The surface we are looking at belongs to a cyclic nucleotide-binding domain-containing protein from Alphaproteobacteria. Built mostly from helices and loops, it offers a pair of neighbouring leucines, several aspartates, and a loop carrying an arginine and a lysine. Our binder is a nanobody, numbered sequentially along its chain rather than by an antibody scheme.

Here is the target: MEQILVAAATLPVSVLGPRAVLVNEGARTGKLYILKSGDLEVVRDGSTVAAIGDPGSVIGDMSALLDLPHSATVRTRNGAEVHVADDADAFLDAHPAAARHIAKLLAARLHKTTALLVDMRRQAKVREDQVMFDKIFALLE

And here is the starting binder: QVQLVESGGALVQPGGSLRLSCAASGFTISDARARWYRQAPGKEREWVAGMIPPLLGPSYEDSVKGRFTISRDDARNTVYLQMNSLKPEDTAVYYCNVHHGHTYWGQGTQVTVSS

A model of the two together, with the target as the first chain:
């Protein structure tokens, strides 16, 4: 956490009031966002599905790294300050510690997702579901 | 000297086609991440298309999908954007962006679609 905030201190800060949209679902901005202060919420299908309040939290890492659309809208609840890397590649090139931090975050997400899929496969009772999981695991290698 | 140079921007009528080129010098693009962005007056720069070989093939912003094609020619060290069925909404300065150990930007090329 501290190392990501040290790297982010070199970035411009965006100050957002209450209920301000940081990123829209489906957008591909090429930007990386790091929470400095305040709180954010993740919104999907009109419902809040997660909250983000820890300074150093990273928003938009998969989108920035792979040019994928954001999977959800992220907006403030009561307001927030965020560090903005307008060019995520340039920021990560300049800050290897930040890049290593994001690699660990992504590896942890993959580990958790894989563990869930293993549990779901163990509970699958029909052959069609078992075949589907085998295909999924072949893609995850 | 390392640089990216865009070319091919022009004034065209709606429904027309253009091919933009992004020629790289001073480095090889064969394993580089390549992207096209565009910026209309008074708007923020937006991502249009990109490729991340060999990890991911070409991808596109929804509004250009099916009309635009990103490609590259390794022998000419050049990235292309083929733009078909152009609309007035496609009017913008188009920028090439390449990442290969460093981030490189071109100077931009103006595309204007108007009747």
């Amino acid at each position: 956490m501290e190392q990501i905030l040290v790297a982010a201190a070199t970035l411009p800060v965006s100050v957002l009031g209450p209920r301000a949209v940081l990123v829209n679902e489906g957008a591909r901005t090429g930007k990386l966002y790091i929470l400095k202060s305040g709180d954010l919420e993740v919104v999907r299908d009109g419902s809040t599905v997660a909250a983000i309040g820890d300074p150093g939290s990273v928003i938009g890492d998969m989108s920035a790294l792979l040019d994928l659309p954001h999977s959800a809208t992220v907006r403030t609840r009561n307001g927030a300050e965020v560090h903005v890397a307008d060019d995520a590649d340039a920021f990560l090139d300049a800050h290897p510690a930040a890049a290593r931090h994001i690699a660990k975050l992504l590896a942890a997400r993959l580990h958790k997702t894989t563990a869930l899929l293993v549990d779901m496969r163990r509970q699958a009772k029909v052959r069609e579901d078992q075949v589907m999981f085998d295909k999924i695991f072949a893609l995850l290698e | 000297q390392v640089q990216l140079v865009e070319s091919g921007g022009a004034l065209v009528q709606p429904g027309g086609s253009l091919r933009l080129s992004c020629a790289a010098s001073g480095f090889t693009i064969s394993d580089a991440r390549a992207r096209w962005y565009r910026q209309a007056p008074g708007k923020e720069r937006e991502w249009v298309a990109g490729m991340i070989p060999p990890l991911l093939g070409p991808s596109y912003e929804d509004s250009v999908k099916g009309r635009f094609t990103i490609s590259r020619d390794d022998a000419r060290n050049t990235v292309y954007l083929q733009m078909n069925s152009l609309k007035p909404e496609d009017t913008a300065v188009y920028y090439c962006n390449v990442h290969h150990g460093h981030t490189y930007w071109g100077q931009g090329t103006q595309v204007t679609v108007s009747s």

Every structure and outcome we will meet is a computed prediction, untested by experiment.

At the start, the binder's R33 and R35, in CDR1, form salt bridges with the target's D67 and D89. In CDR2, I52 and L56 rest against target L66. In CDR3, H99 and T103 hydrogen-bond to target D93 and the backbone of A90, respectively. From the framework, E44 pairs with target K31, and E61 with target R28.

## Design 1: L56D/S59N/N97I

The binder bearing L56D/S59N/N97I is predicted to engage the target far less tightly than the starting design does. Beforehand, L56 lies against target L66, while S59 in CDR2 and N97 in CDR3 only graze target D67 and D87. Afterwards, the binder cannot be placed reliably. A charge beside a leucine may be costly, but we cannot separate the three mutations, and none is kept.

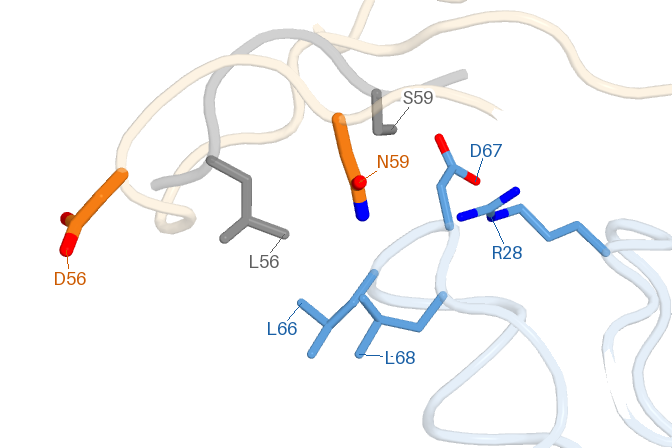
L56D and S59N near target R28, L66, D67 and L68, with old side chains in gray, new ones in orange and target residues in blue. The close-ups each come from a single predicted structure, whose polar contacts are dashed; the discussion ignores those that don't recur across predictions.

## Design 2: T103F

The T103F variant is modelled as a far worse binder than the start. Threonine here in CDR3 hydrogen-bonds to the backbone of target A90, and with phenylalanine no convincing complex emerges. The ring is plausibly too bulky, and we keep threonine.

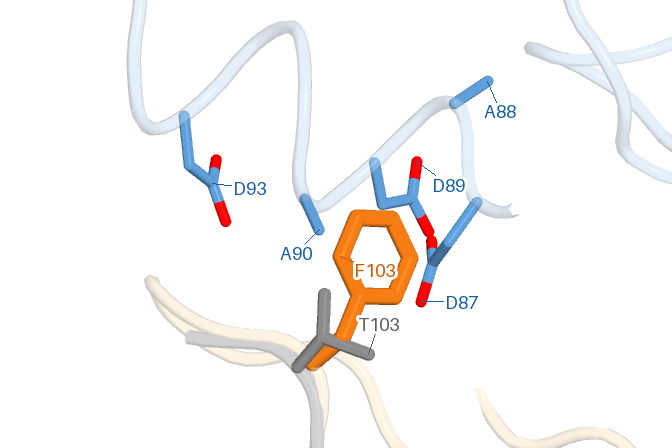
T103F, laid onto the earlier design's pose, near target D87, D89, A90 and D93.

## Design 3: D31G

Per the model, binding after D31G moves upward, making this the best design so far. Neither residue at this CDR1 position keeps steady contact with the target, and binder T103 even loses its hydrogen bond to target A90. The contacts do not explain the gain, but D31G is carried forward.

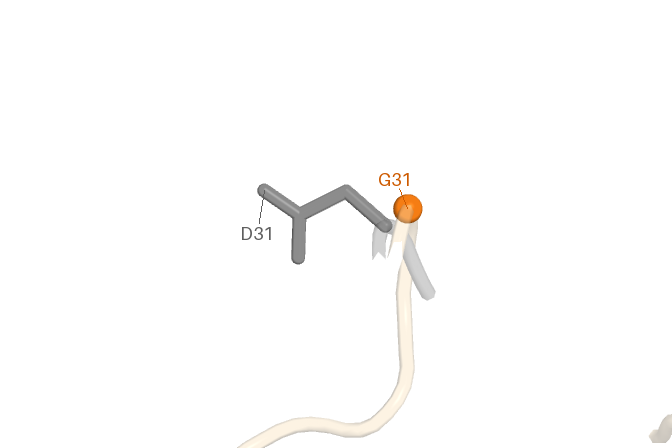
D31G, with no target residue close enough to draw.

## Design 4: I52W

The I52W variant is predicted to perform worse than the best design so far. Isoleucine in CDR2 sits against target L66, whereas tryptophan only brushes L65. Binder W47 gains a backbone hydrogen bond with target R28, which apparently cannot make up for the lost hydrophobic contact.

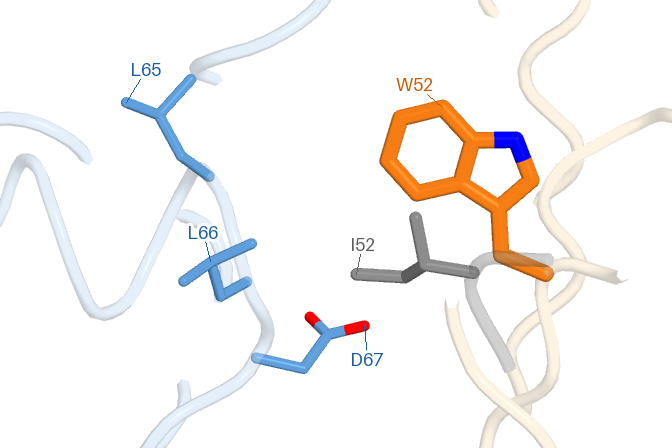
I52W beside target L65, L66 and D67.

## Design 5: G101S

Per the model, G101S probably leaves recognition of the target intact. Glycine and serine both just skim target D93, suggesting that this CDR3 position lies at the rim of the interface. With nothing gained, we keep glycine.

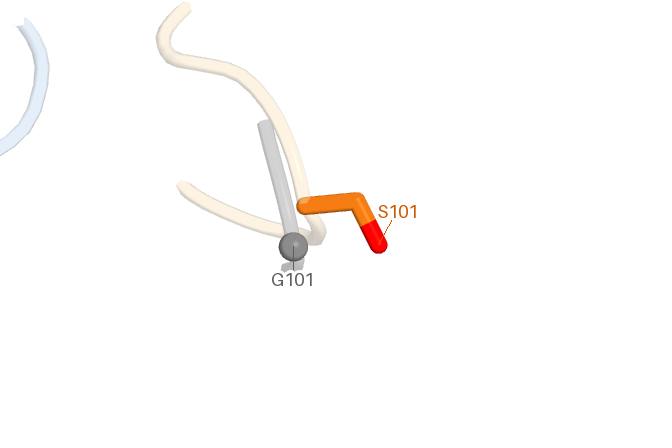
G101S, with no target residue near enough to show.

## Design 6: R33K

The binder bearing R33K is expected to engage the target less tightly than the best design so far. Lysine preserves the hydrogen bonds to the target backbone at A64 and L65 and the salt bridge to D89, but misses D67. Binder E44, R45 and Y60 also lose links to target K31, D86 and R28. Arginine's broad, branched head may hold the interface in a way that a single amine cannot.

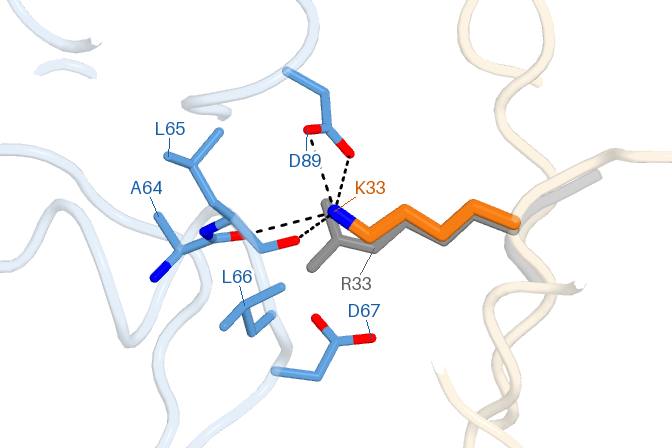
R33K among target A64, L65, L66, D67 and D89.

## Design 7: T103I

The T103I variant is computed to be a worse binder than the best design so far. Isoleucine keeps threonine's contact with target A90 and adds D89, but binder R45 loses its bonds to target D86, and binder W105 its hydrogen bond to target D87. The larger, greasier side chain seems to unsettle these polar contacts.

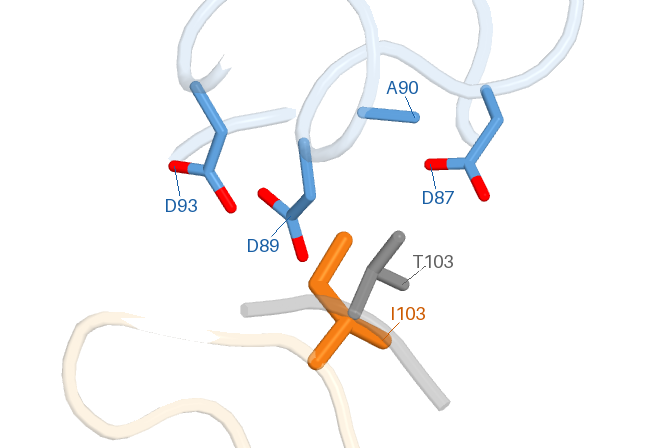
T103I beside target D87, D89, A90 and D93.

## Design 8: H99N

Modelled binding after H99N moves neither up nor down appreciably. Like histidine, asparagine in CDR3 lies against target D89 and hydrogen-bonds to D93, so it may be doing much the same job. It gives up some packing against D93, while binder W47 and T103 gain hydrogen bonds. Histidine stays.

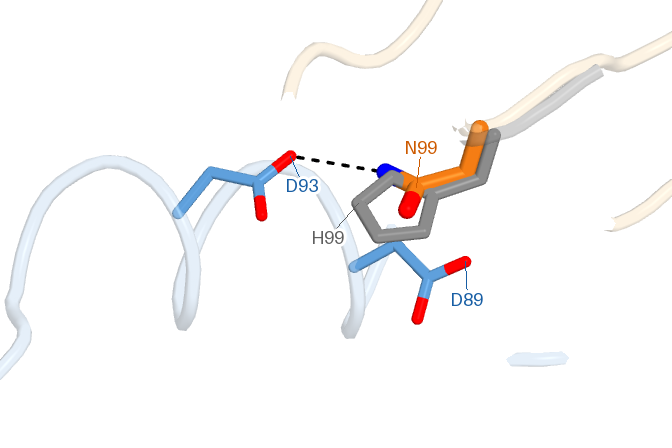
H99N facing target D89 and D93.

## Design 9: R33H/R35Y/G101R

The R33H/R35Y/G101R variant is predicted to perform far worse than the best design so far. Both CDR1 arginines originally bridge to target D67 and D89, while G101 hardly reaches target D93. The variant finds no dependable binding position. Removing two positive charges from an acidic patch is a likely cause, though the mutations are not separated here.

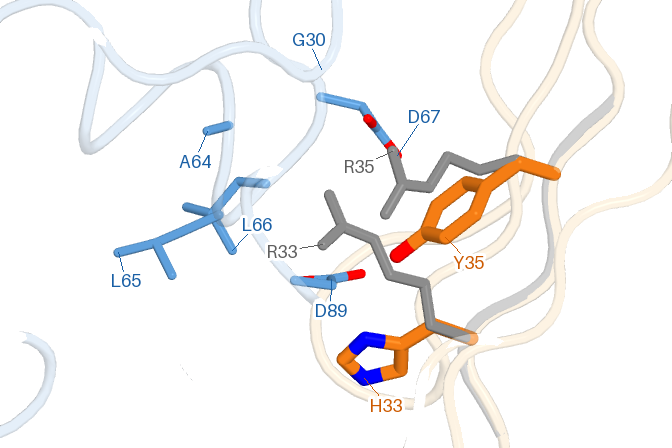
R33H and R35Y, laid onto the earlier design's pose, near target A64, L65, D67 and D89.

## Design 10: L56V

Per the model, L56V probably impairs recognition of the target. Valine still touches target L66, but binder E44 and R45 lose their bonds to target K31 and D86. Perhaps the shorter CDR2 side chain makes the binder shift to maintain contact.

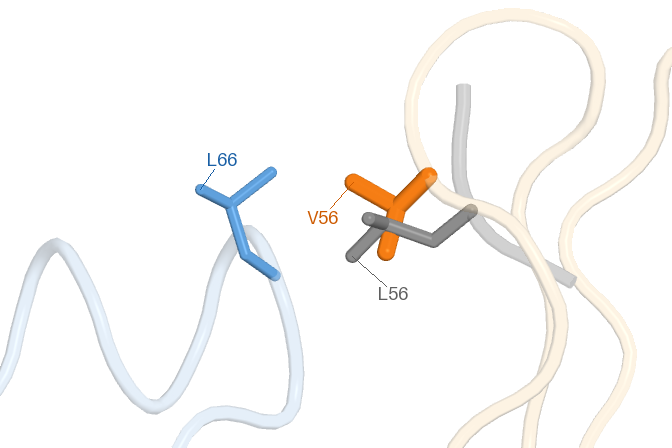
L56V next to target L66.

## Design 11: I52Q

The binder bearing I52Q is predicted to hold the target less tightly than the best design so far. Glutamine gives up isoleucine's contact with target L66 and finds no steady partner, while binder T103 trades contact with target A90 for a hydrogen bond to D93. A polar amide seems a poor match for the leucine surface.

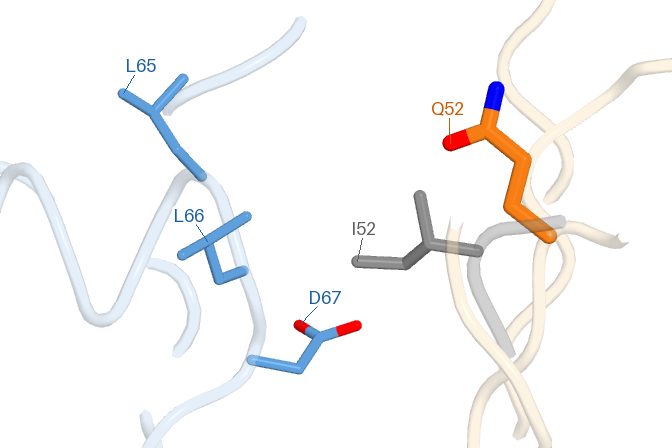
I52Q near target L65, L66 and D67.

## Design 12: R33M

The R33M variant is modelled as a far worse binder than the best design so far. Methionine is long and flexible, but can neither form arginine's salt bridges to target D67 and D89 nor donate its hydrogen bonds to the target backbone. No reliable complex appears, suggesting that length alone is insufficient.

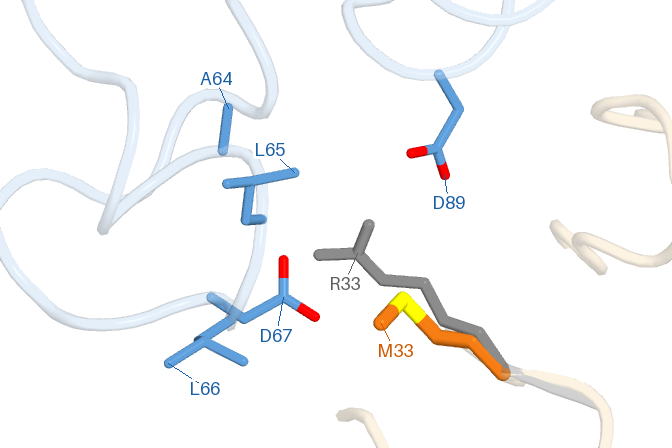
R33M, laid onto the earlier design's pose, near target A64, L65, D67 and D89.

## Design 13: H102Y

Computed binding after H102Y moves downward from the best design so far. Either ring at this CDR3 position only grazes target D93, so local contacts do not explain the drop. Farther away, binder R33 gains contact with target L65, and binder R45 loses its salt bridge to target D86, which may contribute.

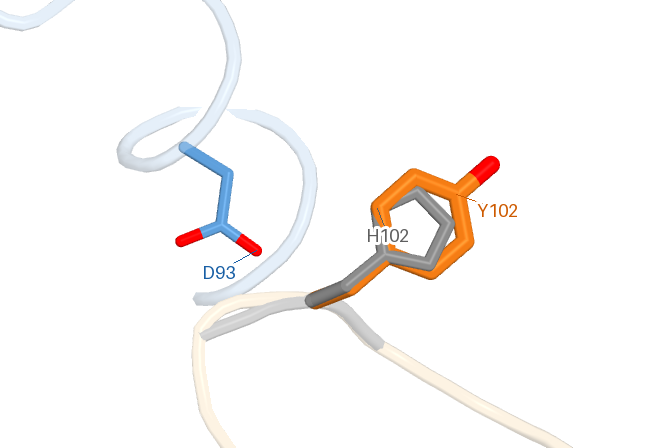
H102Y near target D93.

## Design 14: G101L

The G101L variant is expected to perform on par with the best design so far. Leucine, like glycine and serine, scarcely meets target D93, which fits a tolerant position at the rim. We still carry only D31G.

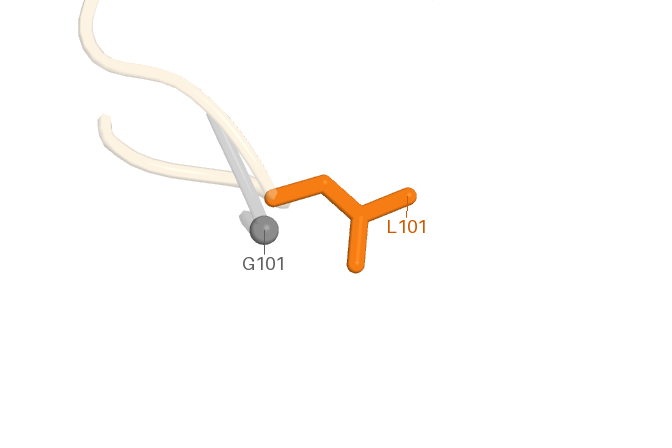
G101L, with no target residue within drawing range.

## Design 15: I52F

Per the model, I52F probably impairs recognition of the target. Phenylalanine leaves target L66 and merely brushes L65. Binder R33 also loses its salt bridge to target D67, and binder H99 its packing against target D93. Shape appears to matter here as well as hydrophobicity.

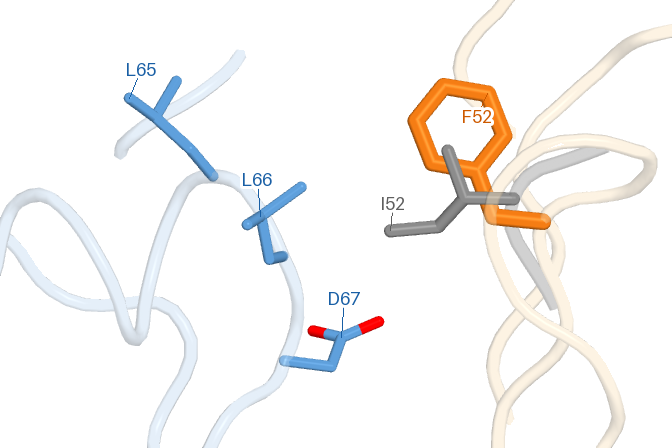
I52F beside target L65, L66 and D67.

## Design 16: I52W/P58T/T103S

The binder bearing I52W/P58T/T103S is predicted to engage the target more tightly than the best design so far, and all three mutations go forward. S103 keeps the contact with target A90 and adds a hydrogen bond to D87. W52 leaves target L66 to skim L65 and D67, and position 58 in CDR2 has no steady contact before or after. In the framework, Y37 and E44 now meet target T29, and W47 gains a backbone hydrogen bond with target R28 as Y60 loses one.

Remember that I52W alone fares worse, so its companions apparently offset or alter its effect. The small, polar serine is a plausible contributor, but no design isolates it.

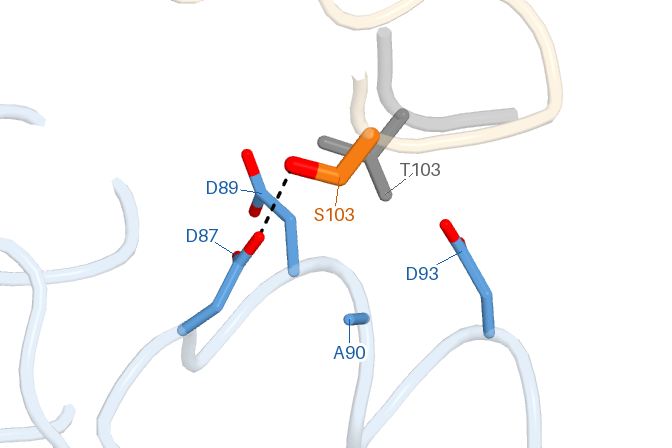
T103S among target D87, D89, A90 and D93.

## Design 17: R33Y

The R33Y variant is computed to be a far worse binder than the best design so far. Arginine bonds to the backbone of target L65 and bridges to D67 and D89. With tyrosine, the binder's placement becomes uncertain, presumably because a rigid, neutral ring cannot satisfy this acidic site.

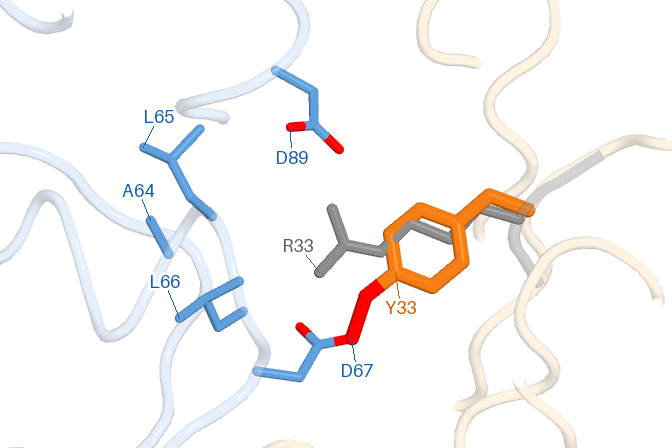
R33Y, laid onto the earlier design's pose, near target L65, D67 and D89.

## Design 18: L56Y

Per the model, binding after L56Y moves upward from the best design so far, and we keep it. Where leucine rests on target L66, tyrosine lies against D67 and hydrogen-bonds to it, while binder L55 takes over the L66 contact. Binder R33 and W47 lose their bonds to target D67, but a ring tipped with a hydroxyl seems to repay that cost at this boundary between greasy and acidic surface.

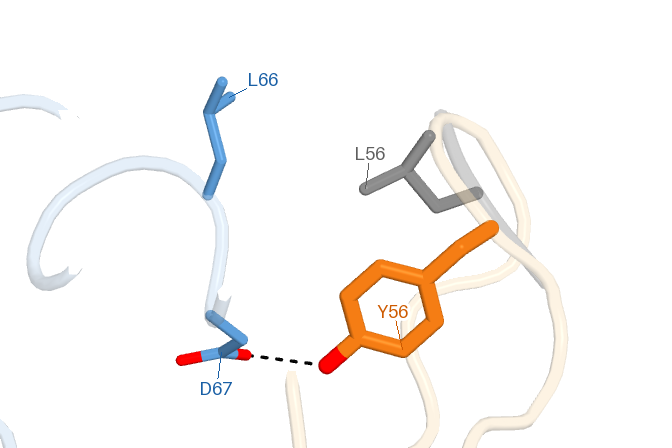
L56Y beside target L66 and D67.

## What this target wants

The best design overall carries D31G/I52W/L56Y/P58T/T103S. It is predicted to bind far better than the start, with a confidently modelled interface.

Here is its sequence: QVQLVESGGALVQPGGSLRLSCAASGFTISGARARWYRQAPGKEREWVAGMWPPLYGTSYEDSVKGRFTISRDDARNTVYLQMNSLKPEDTAVYYCNVHHGHSYWGQGTQVTVSS

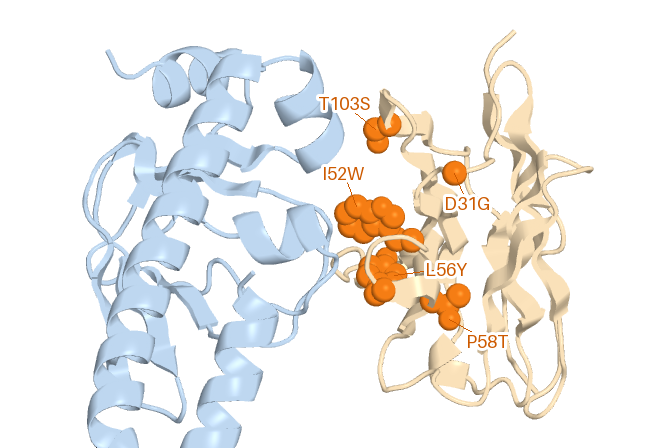
The whole final complex, with the target in pale blue, the binder in pale orange and side chains that differ from the start as orange spheres.

The predictions favor arginines at binder positions 33 and 35, facing the target's D67 and D89. The case is strongest at 33, where even lysine falls short, while 35 is never changed alone. They also favor hydrophobic cover for target L65 and L66, finally supplied by W52 and L55, with tyrosine at 56 reaching target D67.

In CDR3, they favor a hydrogen-bonding side chain at 99 and a small, polar one at 103, while 101 tolerates serine or leucine. Glycine at 31 in CDR1 helps for reasons the contacts leave open. The framework shares the load, with E44, R45 and E61 pairing with target K31, D86 and R28, and Y37, W47 and W105 lying against target T29, R28 and D87.

The models argue against replacing binder R33, putting bulky hydrophobic groups at 103, shortening 56 to valine or placing tyrosine at 102. Every lone substitution tried at 52 also fares worse, yet tryptophan there ends up in the best design, so judge each side chain together with the mutations around it.